Designing a nanobody against a cyanobacterial UbiK family protein

The target, an accessory factor UbiK family protein from Cyanobacteriota: MTSPTDTATPQVSIEEITELITEFEKYRERLMRETLDAAKKAKMSKKETMARLEPELAQIEAALTQLRAQLATLVPETAADAS

The starting binder, a 126-residue nanobody: QVQLVESGGGLVQPGGSLRLSCAASGFSSEILERLSMGWFRQAPGQGLEAVAAISGRGRRTYYADSVKGRFTISRDNSKNTLYLQMNSLRAEDTAVYYCAAGLGVFIDSPQYYAYWGQGTLVTVSS

Backbone model:
Amino acid sequence: MTSPTDTATPQVSIEEITELITEFEKYRERLMRETLDAAKKAKMSKKETMARLEPELAQIEAALTQLRAQLATLVPETAADAS
Amino acid sequence: QVQLVESGGGLVQPGGSLRLSCAASGFSSEILERLSMGWFRQAPGQGLEAVAAISGRGRRTYYADSVKGRFTISRDNSKNTLYLQMNSLRAEDTAVYYCAAGLGVFIDSPQYYAYWGQGTLVTVSS
């Protein structure tokens, strides 16, 4: 085990948010692929399958929106308003 | 539909203890395990103050300097519940306490919390 180098830099927050965004993007992709795969084997319609997925996809999209907004505050200069 | 519900507030004397609870519902399990959760408070005529927070993975915690050593935040994954154990209470701890949940890394900043409870009043008075 190597000795850790603990640096508390502003870039650590950017790396953490980017990691979370990547995790949710990969989860969204996996969720869609696996659900559509299972539905094809069960011979369910694509329309019915997407309707069942919609609530969880909506939560993932809301999560990504929140995380991307936070990332944006770390890169650009001060924003006057958020809306 | 997402909901956060606080309980456990009330009247207590200085030096006493209270335990606040916050029940979370309506989140998918993948979102819930990554949610940061925290306690915020607002005293009369004051702005919102971060009291304590815990990251979604439970590896990071935040405590305001004014509560360190007296308050303990925890969460119970099996019950989707956030707790605040408040010991050695002082008059200046009197406030409405809010449970909040959000995603991100700024666990001590109320603007990054998207979901809020209605608040529970804590009064510390002799």

The site is helical. It combines hydrophobic target residues (I17, F24, I60, A63, L67, L74) with glutamates (E16, E23, E56) and glutamines (Q59, Q70), and the binder reaches it with all three loops, CDR1, CDR2 and CDR3. Numbering is sequential along each chain and follows no antibody scheme.

All structures and effects here come from computation, with no experimental measurement. Each mutant is made from and compared with the current lead, initially the starting binder.

1. Does I31R affect how the binder binds the target? Prediction: It seems to; modelled binding weakens sharply. In CDR1, I31 rests against target F24, Q59 and I60, whereas the arginine mutant has no reliable placement. A long, charged side chain probably suits this largely hydrophobic patch poorly.

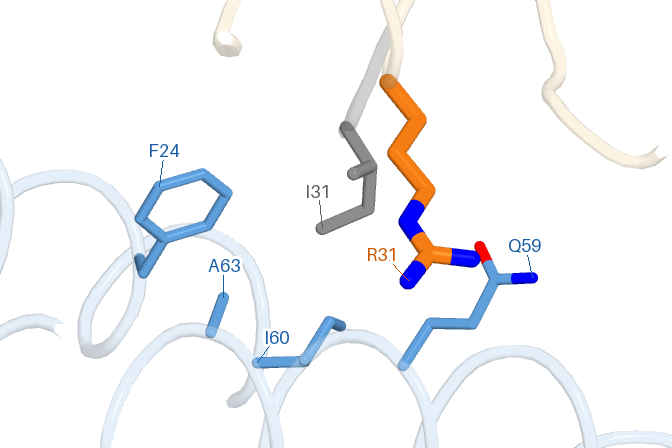
I31R laid onto the earlier pose, with the old side chain gray, the new one orange and target F24, Q59, I60 and A63 blue. Throughout, dashed lines are the polar contacts of just the one model drawn; only those that persist from model to model count as bonds in the text.

2. Does the F106A mutant bind more tightly than the current lead? Prediction: No, computed binding is essentially unchanged, so F106 stays. This CDR3 ring lies against target L74, while alanine makes no lasting contact. The binder shifts and its Y112 gains a backbone hydrogen bond to target Q66, which may offset the loss.

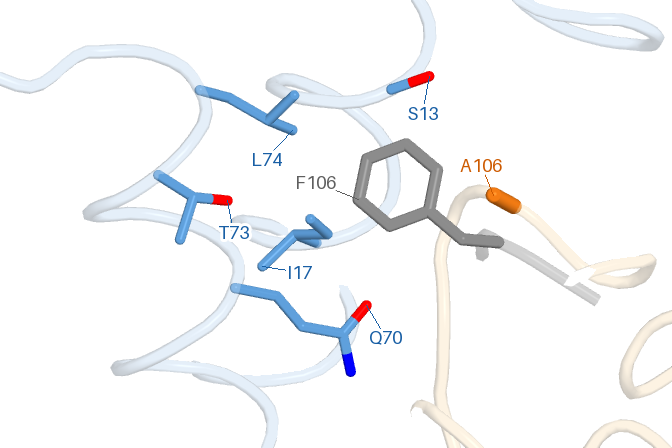
F106A beside target S13, I17, Q70, T73 and L74.

3. If only mutants that improve binding fit the budget, does G58R qualify? Prediction: It qualifies; expected binding goes up. G58 in CDR2 has no stable contact, but arginine lies along target E16 and forms a salt bridge with target E19. Binder L103 also gains contact with target Q66. Positive charge plausibly complements this acidic stretch of helix, and the mutant becomes the current lead.

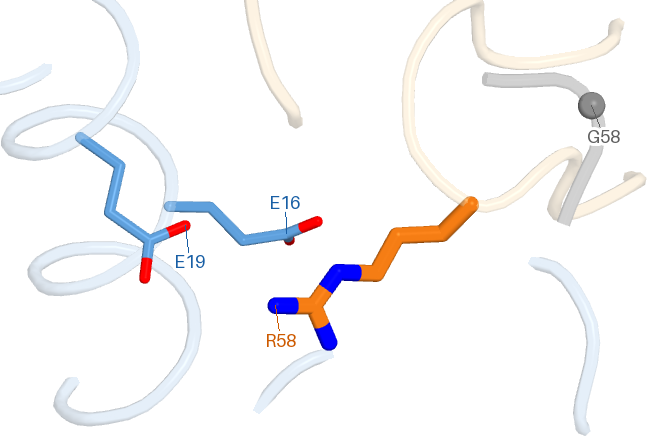
G58R with target E16 and E19, the old binder laid onto the new pose.

4. Is the Y62F mutant worse at binding than the current lead? Prediction: No, it is modelled as equivalent, and Y62 stays. This CDR2 tyrosine only grazes target T5 and D6, and phenylalanine only grazes T5. The hydroxyl seems to matter little at the fringe of the interface.

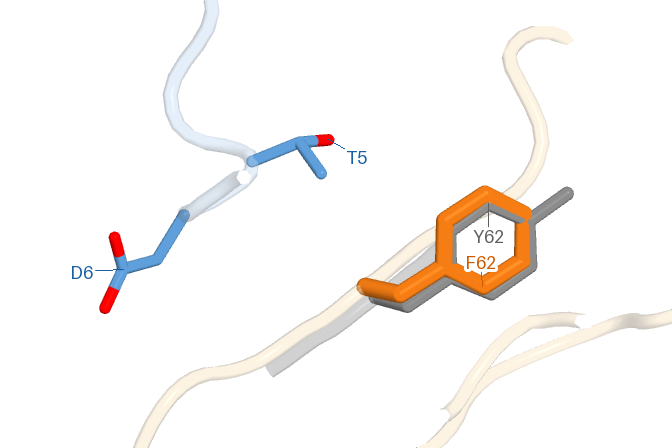
Y62F near target T5 and D6.

5. Is the I31S mutant a weaker or stronger partner for the target? Prediction: Much weaker, it appears. In the current lead, I31 contacts target F24 and Q59; with serine, no dependable complex emerges. Small polar serine fares as badly as large charged arginine, suggesting that this position needs hydrophobic bulk.

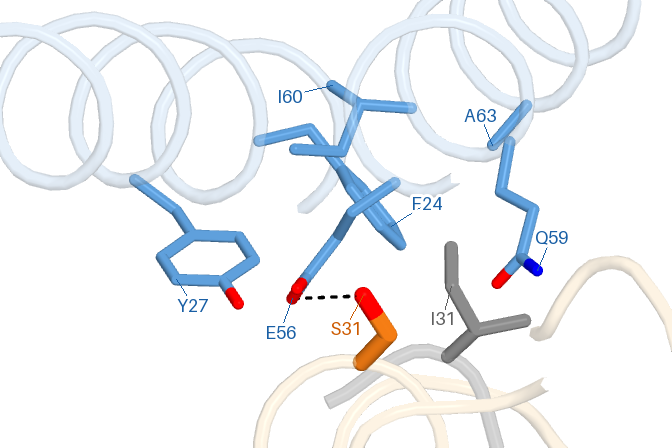
I31S among target F24, Y27, E56, Q59, I60 and A63.

6. Could R34L weaken the interaction? Prediction: Unlikely; it is expected to strengthen it. R34 in CDR1 sits against target L20 and F24 and forms a salt bridge with E23. Leucine gives up the bridge but touches all three, and probably matches the hydrophobic pair better. Binder I31 gains target Y27 and E56, and binder R57 adds packing against target E23. Binder S28 loses its packing with target E56 and its bond to Q59, and binder E30 loses its salt bridge to target R30. The current lead is now G58R+R34L.

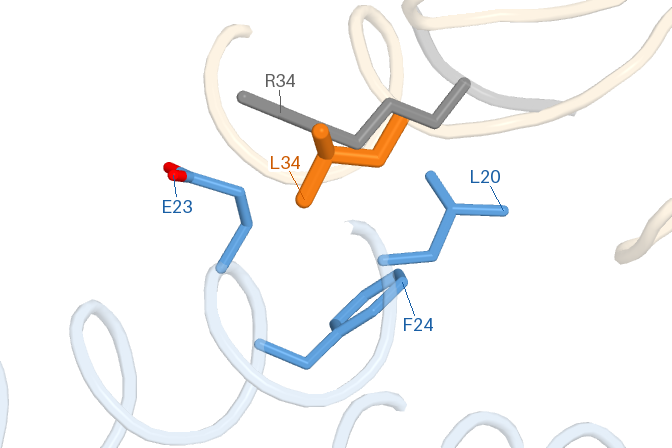
R34L beside target L20, E23 and F24.

7. Does G104Q have any effect on binding? Prediction: It seems to; computed binding falls steeply. G104 in CDR3 just brushes target L20, L67 and Q70, and the glutamine mutant cannot be placed with confidence. There may be no room for a side chain, or the loop may need glycine's backbone freedom.

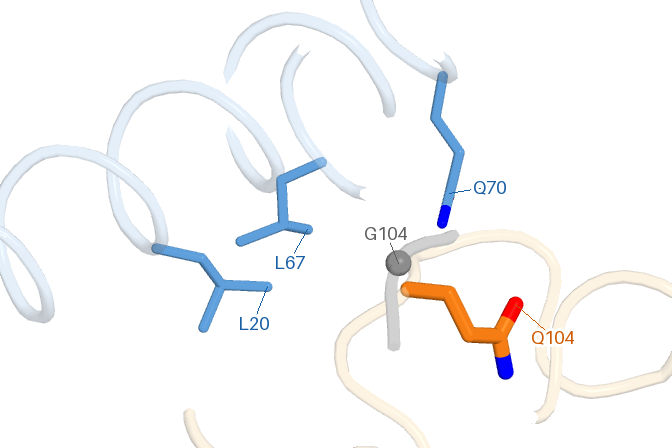
G104Q with target L20, L67 and Q70.

8. Does the V105Y mutant hold the target more tightly than the current lead? Prediction: No; modelled binding is weaker. V105 in CDR3 contacts target S13, E16 and I17, and its backbone hydrogen-bonds to target Q70. Tyrosine extends the packing to target A8 and V12 but loses that bond, while binder L103 and F106 lose target Q66 and Q70, respectively. The larger ring may unseat the loop.

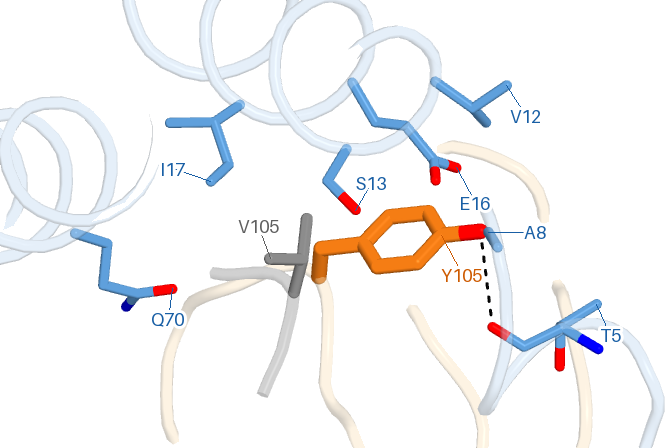
V105Y among target A8, V12, S13, E16, I17 and Q70.

9. With a budget only for improved binding, does L34I qualify? Prediction: It doesn't; expected binding drops greatly. Binder L34 fits against target L20, E23 and F24, but isoleucine yields no trustworthy arrangement. The two are equally large and similarly hydrophobic, so isoleucine's branching next to the backbone is a likely cause.

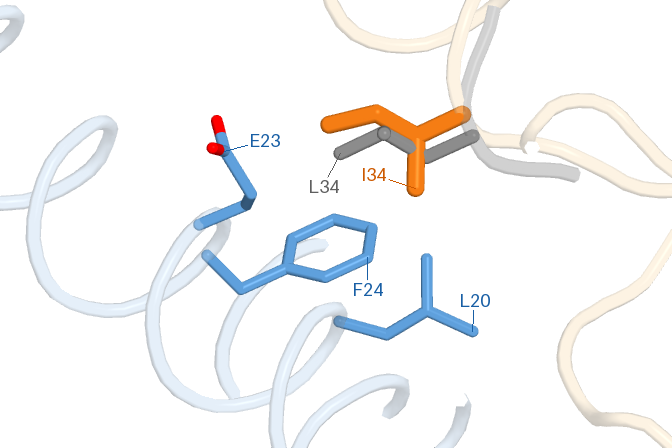
L34I near target L20, E23 and F24.

10. Is the L34Y mutant worse at binding than the current lead? Prediction: Yes, it is computed to be worse. Tyrosine keeps leucine's contacts with target L20, E23 and F24 and adds a hydrogen bond to E23. However, the binder shifts: its S28 and E30 recover earlier contacts, while its I31 and R57 lose packing against target E56 and E23, respectively. Accommodating the ring may cost more than the new bond returns.

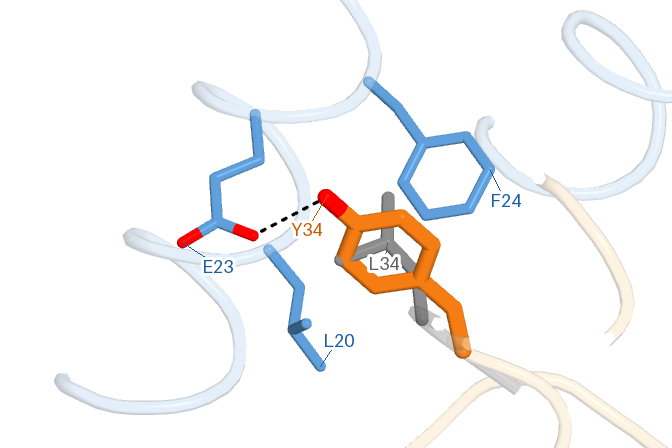
L34Y with target L20, E23 and F24.

11. Is the G104A mutant a weaker or stronger partner? Prediction: Far weaker, by the look of the model. Glycine skims target L20, L67 and Q70, whereas alanine leaves the binder without a reliable position. Even a methyl group seems too much, consistent with a tight space or a backbone shape that favors glycine.

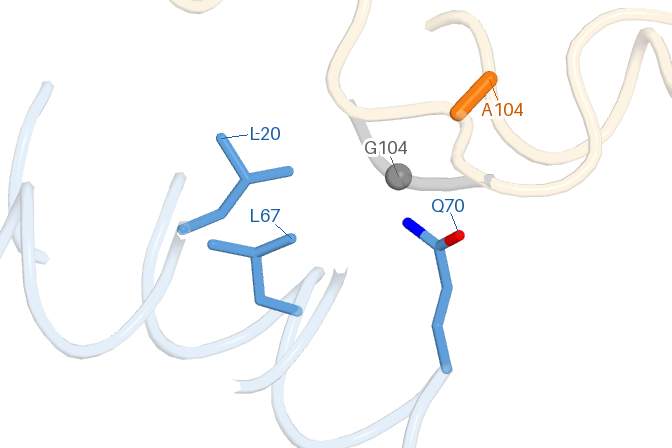
G104A beside target L20, L67 and Q70.

12. Could G26Q weaken the interaction with the target? Prediction: Yes, it likely weakens it. The backbone of G26 in CDR1 hydrogen-bonds to target Q59, while glutamine holds no persistent contact. Binder I31 also loses target Q59 and I60, so the edit may disturb the wider loop.

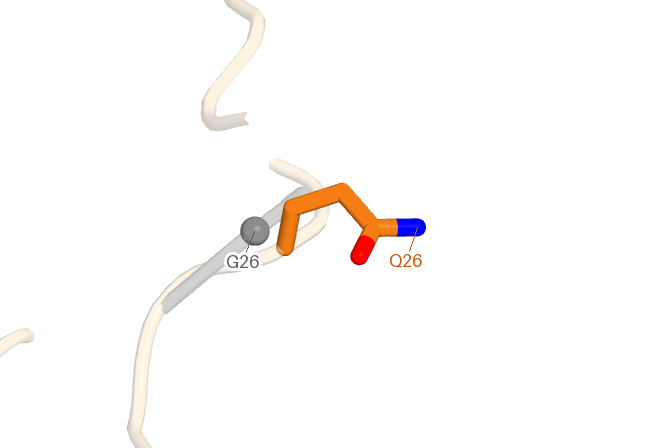
G26Q, with the old binder laid onto the new pose and no target residue close enough to draw.

13. Does V105L change how the binder binds? Prediction: It seems to; modelled binding weakens greatly. Leucine keeps valine's contact with target I17 and the backbone bond to Q70, but trades packing with target S13 and E16 for Q70 and L74, and adds backbone bonds to target Q11 and V12. The binder moves, gaining some contacts but losing others, including its G26 bond to target Q59. As with tyrosine, extra bulk seems to disturb the fit.

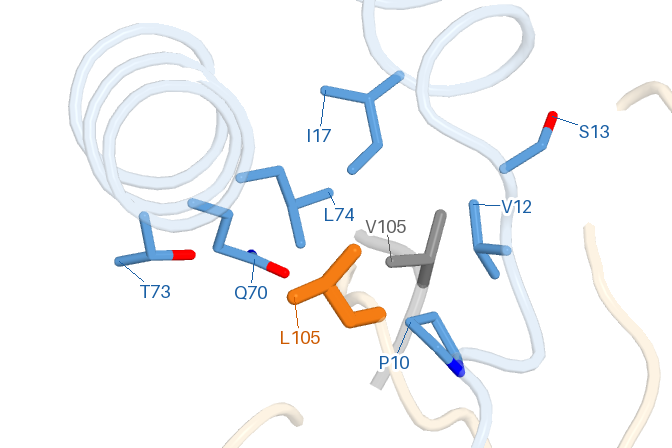
V105L among target P10, V12, S13, I17, Q70, T73 and L74.

14. Does the S55Y mutant bind more tightly than the current lead? Prediction: No; computed binding is weaker. S55 in CDR2 lightly touches target E16, and tyrosine finds no steady partner. The binder shifts, and although its E30 gains a salt bridge to target R30, its R58 and V105 lose packing against target E16 and S13, respectively. The ring may crowd the neighboring residues.

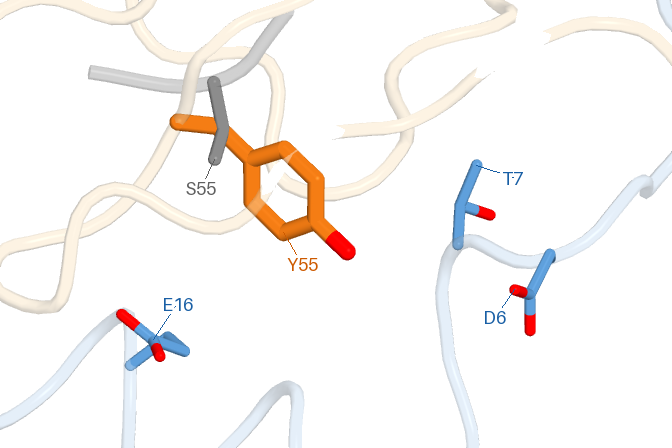
S55Y near target D6, T7 and E16.

15. If the budget covers only gains in binding, does F27Y qualify? Prediction: It doesn't; expected binding goes far down. Binder F27 in CDR1 makes only glancing contact with target Q59, yet the tyrosine mutant has no dependable placement. The contacts do not explain so large an effect from one hydroxyl.

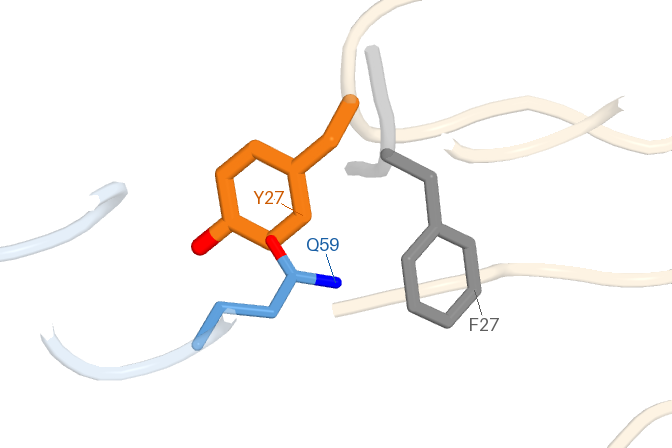
F27Y beside target Q59.

16. Is the Y112F mutant a worse binder than the current lead? Prediction: Yes, it is modelled as much worse. Y112 in CDR3 leans on target Q70 and makes a backbone hydrogen bond to target Q66; with phenylalanine, the complex is uncertain. Phenylalanine could in principle make both contacts, so they leave the result unexplained.

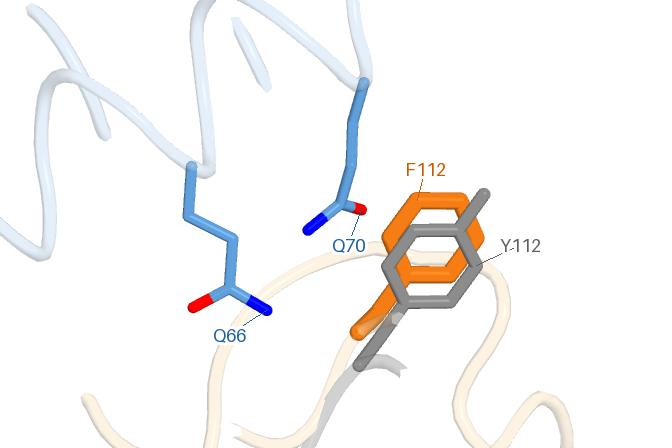
Y112F with target Q66 and Q70.

17. Is the L103T mutant a weaker or stronger partner for the target? Prediction: Much stronger, it appears. L103 in CDR3 contacts target F24, A63, Q66 and L67, with a backbone hydrogen bond to Q70. Threonine keeps all but F24. Binder Y112 gains packing against target Q66, while binder R60 and V105 lose target D6 and S13, respectively. A smaller, partly polar side chain may settle better beside the glutamines, though the contacts hardly explain the size of the gain. The current lead becomes G58R+R34L+L103T.

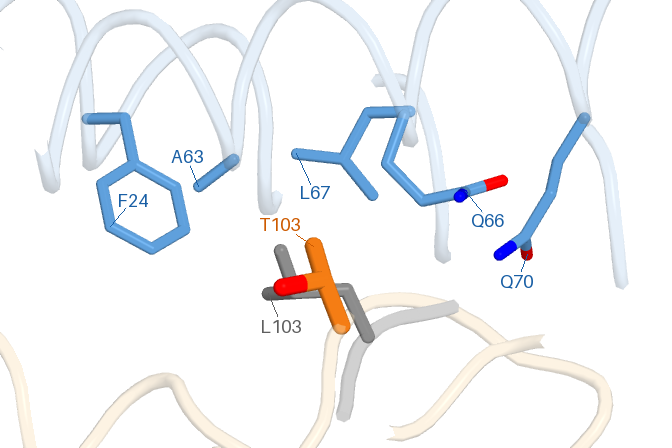
L103T among target F24, A63, Q66, L67 and Q70.

18. Could R57L weaken the interaction? Prediction: Unlikely; it is expected to stay similar, and R57 is kept. This CDR2 arginine lies against target E23 and forms a salt bridge with it, while leucine instead meets target E19 and L20. The new packing may compensate for the lost charge pair.

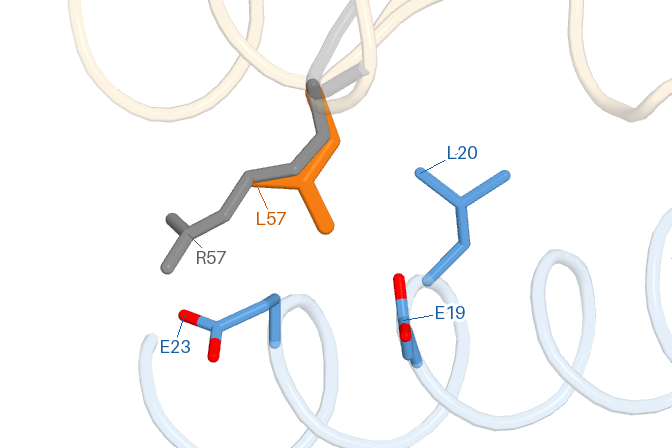
R57L beside target E19, L20 and E23.

19. Does G104F affect binding to the target? Prediction: It seems to; computed binding weakens severely. Glycine grazes target L20, L67 and Q70, while phenylalanine grazes only Q70. Binder F27, T103 and V105 lose target Q59, Q66 and E16, respectively. Together with glutamine and alanine, this suggests that a side chain here keeps CDR3 from seating closely.

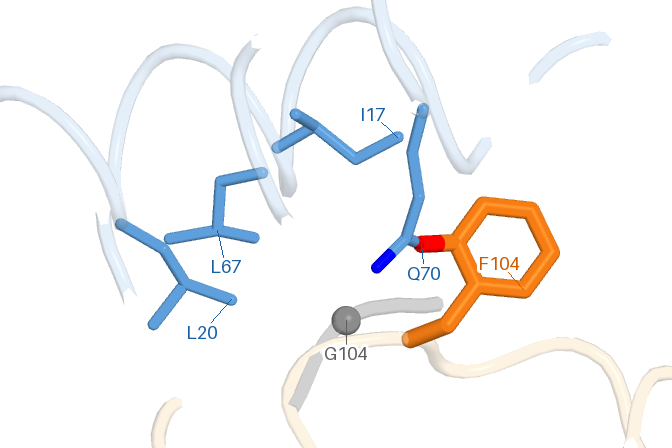
G104F with target I17, L20, L67 and Q70.

The best design overall is G58R+R34L+L103T. It is predicted to bind far better than the starting binder, and its interface is modelled with confidence.

Its sequence: QVQLVESGGGLVQPGGSLRLSCAASGFSSEILELLSMGWFRQAPGQGLEAVAAISGRRRRTYYADSVKGRFTISRDNSKNTLYLQMNSLRAEDTAVYYCAAGTGVFIDSPQYYAYWGQGTLVTVSS

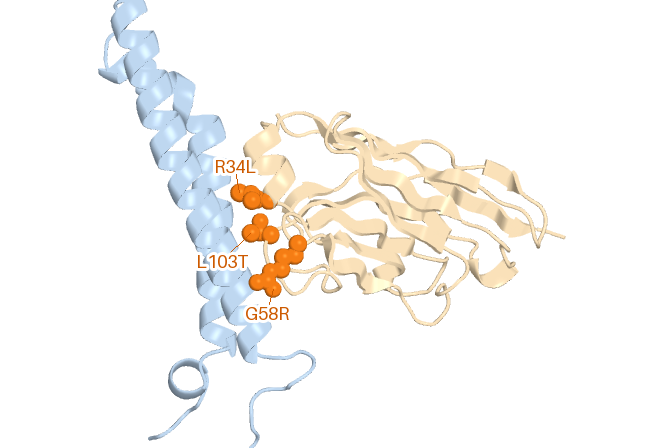
The final complex, with the target pale blue, the binder pale orange and the side chains changed by G58R+R34L+L103T as orange spheres.

What does this target want from a binder? In CDR1, the predictions favor hydrophobic side chains of particular shape: I31 against target F24, Y27, E56, Q59 and I60, and L34 against target L20, E23 and F24. Binder G26 adds a backbone bond to target Q59. In CDR2, they favor arginine at 58, paired with target E19. Binder R60 and R57 pair with target E16 and E23, although R60 is untested and leucine serves about as well at 57.

In CDR3, the predictions favor compact residues: threonine at 103 against target A63, Q66 and L67, glycine at 104, and valine at 105 against target E16 and I17. The backbones of binder T103 and V105 both bond to target Q70.

The predictions argue against polar or charged replacements for binder I31, isoleucine or tyrosine in place of L34, and added bulk at binder positions 26, 55, 104 and 105. They also favor keeping binder F27 and Y112, whereas F106A and Y62F appear tolerated. Extra contacts at one residue are a poor guide to predicted binding when they come at the expense of the fit elsewhere.